# Designing a minibinder against a von Hippel-Lindau homolog

The target is the von Hippel-Lindau tumor suppressor homolog from Caenorhabditis elegans.

Target sequence: MSDGSMDDDGRLFPDLGSSTHDNREIRVRFLNRCAYPVDVFWLNPSKQPTKYGTLAQKKYLDIKTFKDHPWVARRSFDGCKVLVNEKEVFWPEPAPRMNLIVRNHCVITMKVQSLREIAGRSFLRHNPTEVPNKIKGLPRELQFEVKHFLDRKQEYSEIVCRSIPPPGPQRPQQ

Starting binder: QTVFDNLDGESISQITAETEDEQIAQAGKLLMEYLRRQGMDNVIMDEEDLRQNGRMFLRALREKAARAAQ

All structures, and the effect of every swap, are inferred from computed predictions rather than measured.

## Mutant 1

Problem: What happens with Q52→A and M56→E, both in the binder's second helix?

Solution: The mutant scores slightly below the starting design, which is kept. Binder Q52 originally rests against target I101, while M56 grazes target N99 and L100. Trimming one side chain and putting a charge near this largely nonpolar loop may be unfavorable, but the mutant cannot be placed reliably enough to tell.

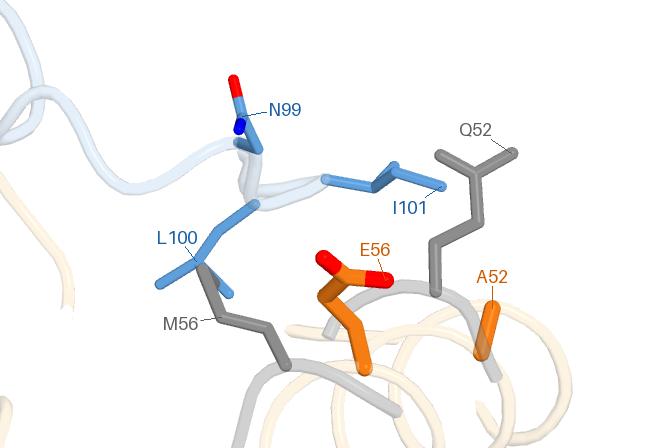
Q52→A and M56→E with target N99, L100 and I101; old side chains are gray, new ones orange and target residues blue. Throughout, dashed lines are the polar contacts of just the one model drawn; the text goes by what most predictions agree on, which may be fewer bonds.

## Mutant 2

Problem: How does the binder fare with V43→W and D46→S, in the loop between its helices?

Solution: It is a better predicted binder, and both swaps carry forward. Valine touches only target V102, whereas tryptophan spreads across target E93 through P96 and V102 through N104. Binder D46 only brushes target R27, and serine finds no lasting partner. The broad indole ring plausibly helps by covering more surface, though this pair of swaps cannot establish that.

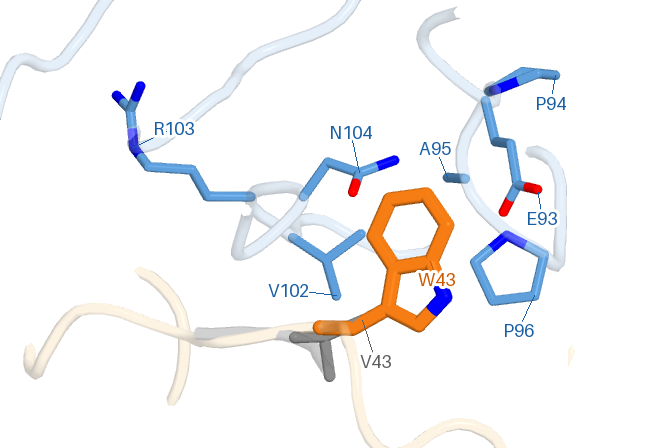
V43→W with target E93 through P96 and V102 through N104.

## Mutant 3

Problem: What follows from D49→E and N53→L in the binder's second helix?

Solution: Predicted binding is far worse than for the best design so far, and both swaps are dropped. Binder D49 forms a salt bridge with target R27, binder N53 hydrogen-bonds to the backbone of target I101, and both lie against I101. Glutamate moves the charge outward, and leucine's side chain cannot hydrogen-bond. Either could explain the loss, but the new pose is too uncertain to interpret.

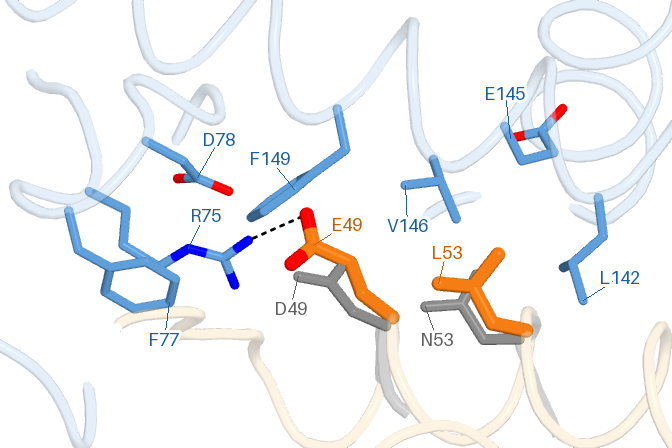
D49→E and N53→L, with the old binder overlaid on the new pose and target residues including F77, L142 and F149.

## Mutant 4

Problem: What does W43→Y alone do in the binder's connecting loop?

Solution: The mutant scores about level with the best design so far, so W43 stays. Tyrosine keeps target P96, V102 and N104 but gives up the rest of tryptophan's patch. Elsewhere, binder Q1 gains a hydrogen bond to target R97, while binder L31 and L35 leave target L100. A smaller aromatic ring appears adequate here.

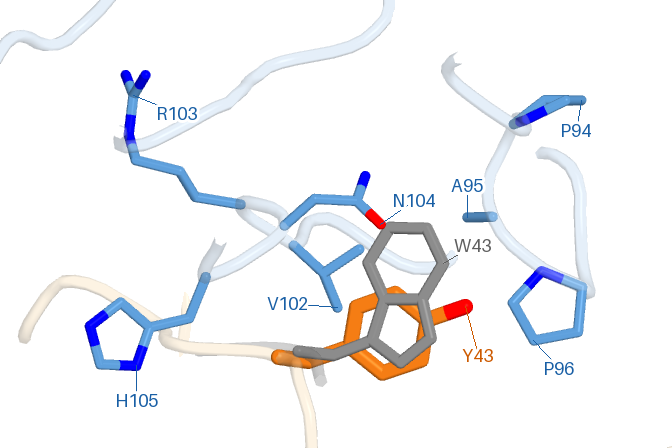
W43→Y with target P94 through P96 and V102 through H105.

## Mutant 5

Problem: Does L31→A, in the binder's first helix, change the prediction?

Solution: Yes, the mutant is predicted to bind better and becomes the best design so far. Alanine touches target L100, as leucine does. Around it, binder V3 reaches L100, and binder L35 moves from L100 to target M98 and V102. The smaller side chain may let its neighbors settle against the target loop, outweighing the lost salt bridge between binder D49 and target R27.

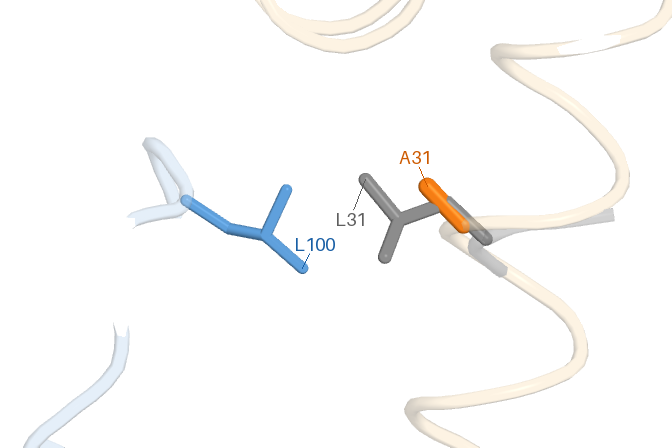
L31→A with target L100, the old binder overlaid on the new pose.

## Mutant 6

Problem: What is the effect of F4→Y near the binder's N terminus together with L35→Y in its first helix?

Solution: The result is a poorer predicted binder, and neither swap is kept. Binder Y4 stays against target N99 and adds a hydrogen bond to its backbone. Binder Y35 retains target M98 and V102 and adds L100. However, binder M40 loses target M98, and binder I44 loses its packing against target R103. The extra bulk may disturb the connecting loop, so new contacts need not mean a better fit.

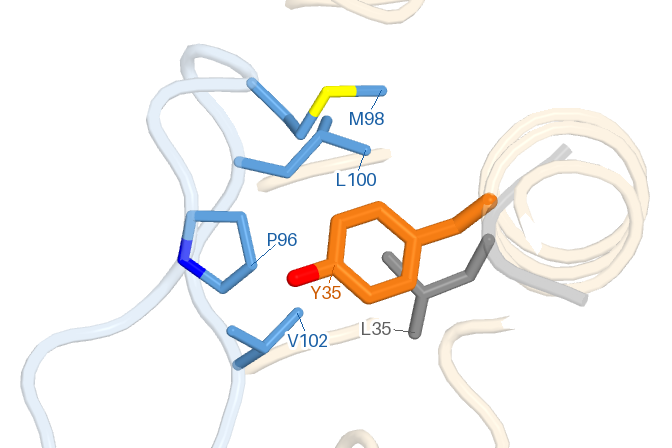
L35→Y with target P96, M98, L100 and V102.

## Mutant 7

Problem: How do T2→V at the binder's N terminus and N53→I in its second helix turn out?

Solution: The mutant scores far below the best design so far and is discarded. Binder T2 has no stable target contact, whereas N53 sits against target L100 and I101 and hydrogen-bonds to the I101 backbone. No dependable pose emerges after the swaps. As in mutant 3, a nonpolar residue at position 53 accompanies a large loss, suggesting that the hydrogen bond matters, although neither mutant isolates it.

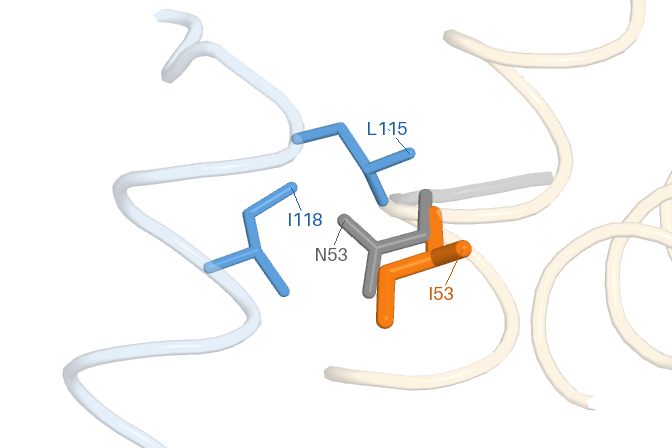
N53→I with target L115 and I118, the old binder overlaid on the new pose.

## Mutant 8

Problem: What if Q38→M in the binder's first helix accompanies W43→Y in its loop?

Solution: Predicted binding is essentially unchanged, and the best design so far stands. Neither glutamine nor methionine at binder position 38 engages the target steadily. Tyrosine holds target A95, V102 and N104, trading P94 and R103 for P96. Again it seems a workable substitute for tryptophan.

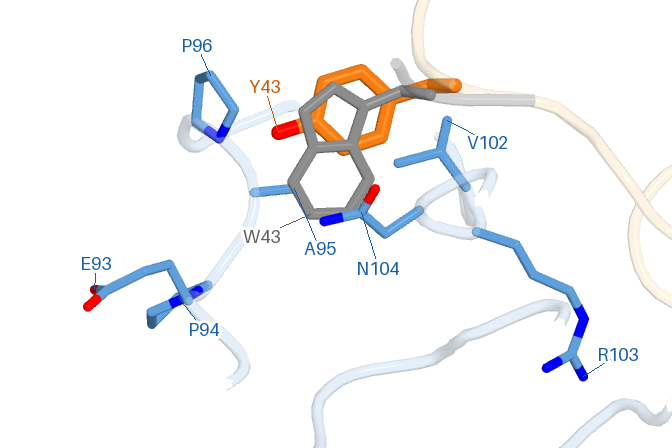
W43→Y with target E93 through P96 and V102 through N104.

## Mutant 9

Problem: Where does the binder land with F4→T near its N terminus and A31→I in its first helix?

Solution: It scores below the best design so far, so F4 and A31 remain. Threonine loses phenylalanine's contact with target N99. Isoleucine still touches target L100, but binder L35 leaves target M98 and V102, the contacts it gains when A31 is introduced. That fits a preference for a small residue at position 31, though removing the phenyl ring may also contribute.

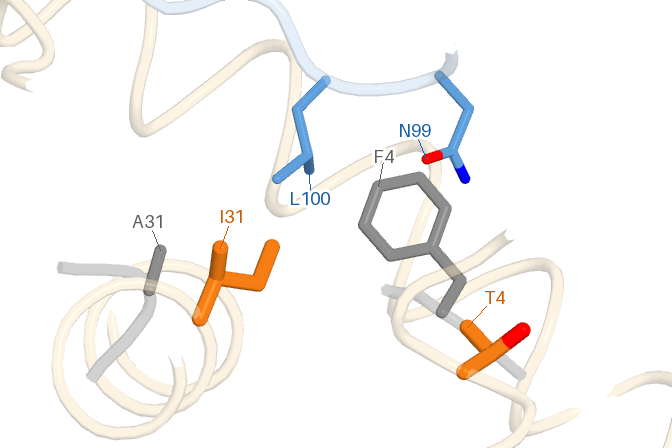
F4→T and A31→I with target N99 and L100.

## Mutant 10

Problem: What happens when W43→V restores the binder's starting residue at this loop position?

Solution: The mutant is predicted to bind worse, and tryptophan is retained. Valine reaches only target V102, giving up P94, A95, R103 and N104. A new salt bridge between binder D5 and target R97 evidently does not compensate. This lone swap shows that the predictions prefer tryptophan to valine, probably for its wider reach.

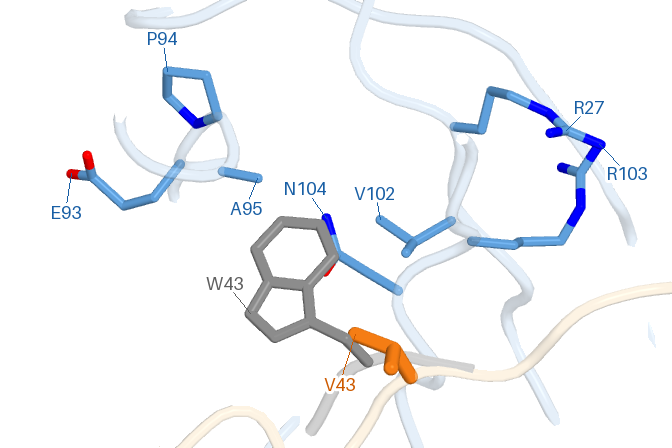
W43→V with target R27, E93 through A95 and V102 through N104.

## Mutant 11

Problem: How do the neighboring binder loop swaps W43→I and I44→V perform?

Solution: The mutant roughly ties with the best design so far and is not adopted. Like I44, binder V44 lies against target R29, R103 and H105 and makes a backbone hydrogen bond with R103. Binder I43 keeps only target V102. New contacts from binder F4 and L35 to target L100 might offset that, but the contacts do not clearly explain the tie.

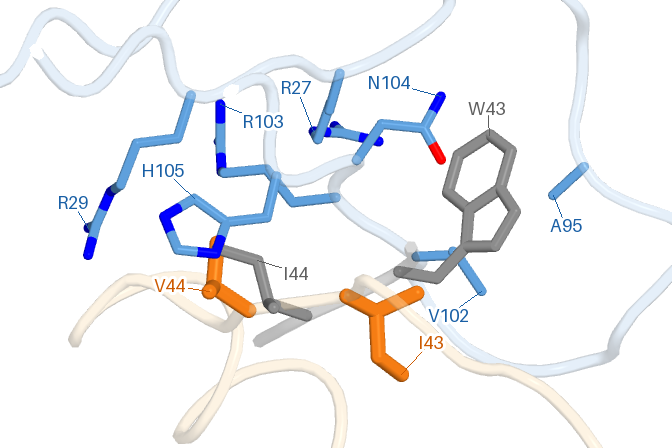
W43→I and I44→V with target R27, R29, A95 and V102 through H105.

## Mutant 12

Problem: What comes of pairing W43→I with V3→T near the binder's N terminus?

Solution: This is a far poorer predicted binder, and both swaps are rejected. Binder V3 nestles against target M98 and L100, while the more polar threonine instead makes a backbone hydrogen bond with target R97. Binder I43 merely skims target R103 and H105, leaving tryptophan's patch largely uncovered. Weakening two nonpolar contact areas together may explain the size of the drop.

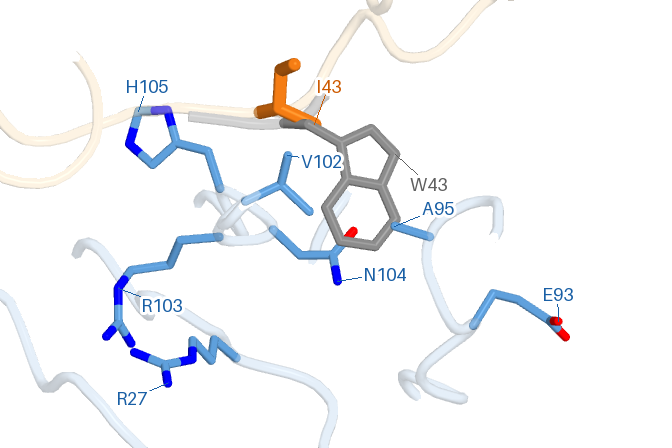
W43→I with target R27, E93, A95 and V102 through H105.

## Mutant 13

Problem: What do E10→L, ahead of the binder's first helix, and S46→D, in its connecting loop, do together?

Solution: The mutant scores above the best design so far, and both swaps carry forward. Serine only brushes target R29 and R103, whereas aspartate forms a salt bridge with target R27. Position 10 has no steady target contact before or after. Binder V3 also gains a backbone hydrogen bond to target N99, and binder F4 and Y34 reach target L100. Charge pairing is a plausible cause, but an indirect effect of L10 cannot be excluded.

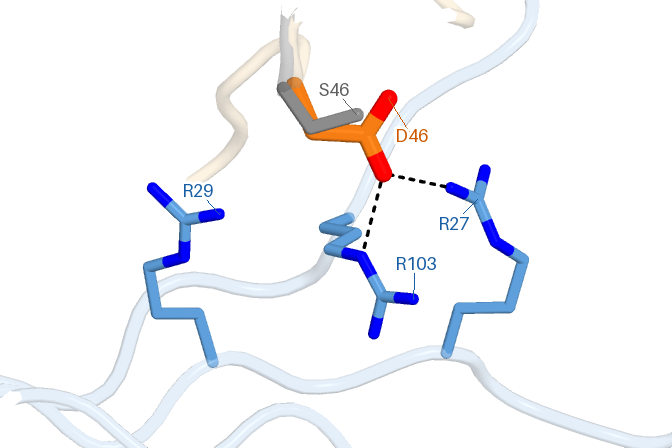
S46→D with target R27, R29 and R103.

## Mutant 14

Problem: How does the binder respond to W43→Y and D46→K in its connecting loop?

Solution: It is predicted to bind worse, so W43 and D46 stay. Tyrosine keeps target A95, P96, V102 and N104 but loses E93, P94 and R103. Lysine exchanges the salt bridge to target R27 for one to target D62, and brings its positive charge close to target R103. Since tyrosine is tolerated in earlier designs, charge repulsion is the likelier cause, though it is not tested alone.

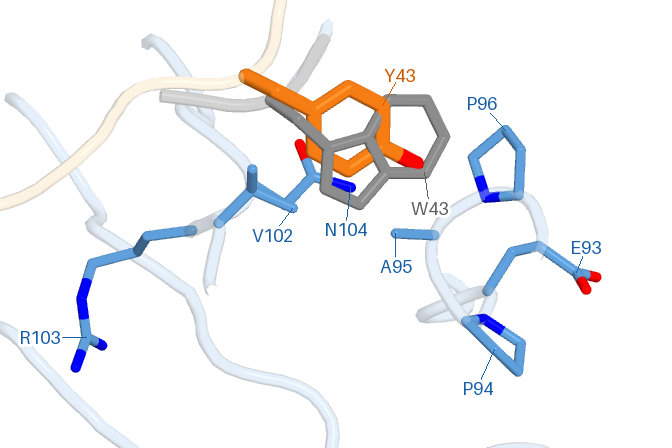
W43→Y with target E93 through P96 and V102 through N104.

## Mutant 15

Problem: What does the binder loop swap W43→I do by itself?

Solution: The mutant scores below the best design so far and is set aside. Tryptophan's broad footprint shrinks to target V102 alone. Binder V3 also loses its hydrogen bond to target N99, and binder L35 leaves V102. Isoleucine appears to cover too little surface in this design, although mutant 11 shows that the cost depends on the surrounding sequence.

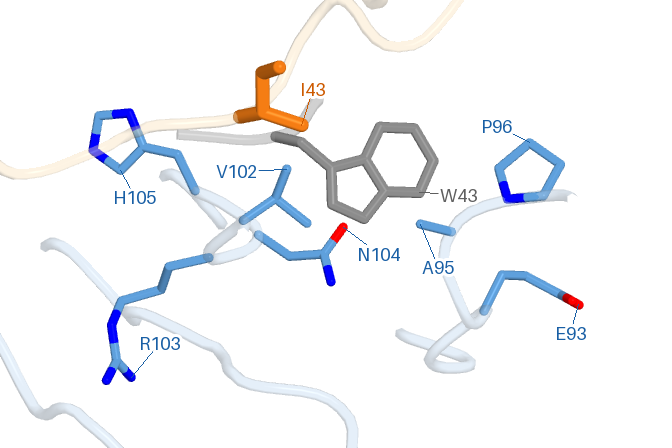
W43→I with target E93, A95, P96 and V102 through H105.

## The resulting design and what the target favors

The best design overall is mutant 13: QTVFDNLDGLSISQITAETEDEQIAQAGKLAMEYLRRQGMDNWIMDEEDLRQNGRMFLRALREKAARAAQ

It differs from the start by E10→L, L31→A and V43→W, with position 46 back to aspartate. It is a far better predicted binder than the starting design, and its modelled interface carries moderate confidence.

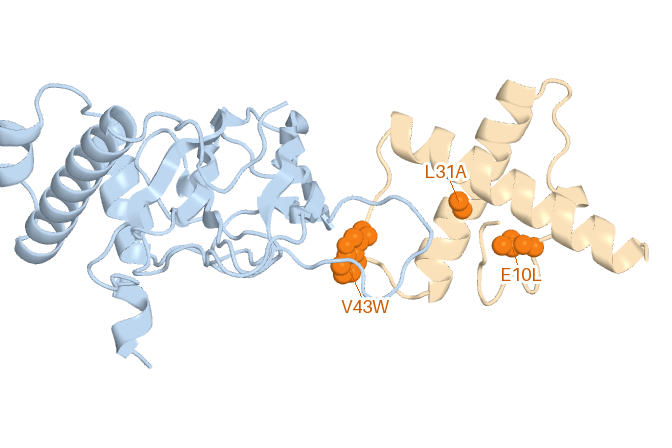
The whole final complex, with the target pale blue, the binder pale orange and side chains that differ from the start as orange spheres.

The predictions favor a binder loop that runs along the target's strand, with backbone hydrogen bonds from binder N42 to target H105 and from binder I44 to target R103. Between them, position 43 does best with a large aromatic side chain. Tryptophan spans target E93 through P96 and V102 through N104, and tyrosine can roughly match its predicted binding. Valine and isoleucine each score lower when swapped in alone.

Around target M98, L100 and V102, the predictions favor nonpolar packing from binder V3, F4, Y34, L35, M40 and M45, with a small residue at position 31. Facing target R27, they favor the acidic binder residues D46 and D49, while binder N53 supplies a hydrogen bond to the backbone of target I101.

The binder changes to avoid are a nonpolar residue at 53, a positive charge at 46, added bulk at 31 or 35, and threonine at 3 or 4. Apart from the preference for alanine over leucine at 31, these cautions come from paired swaps, so each position's share remains an inference.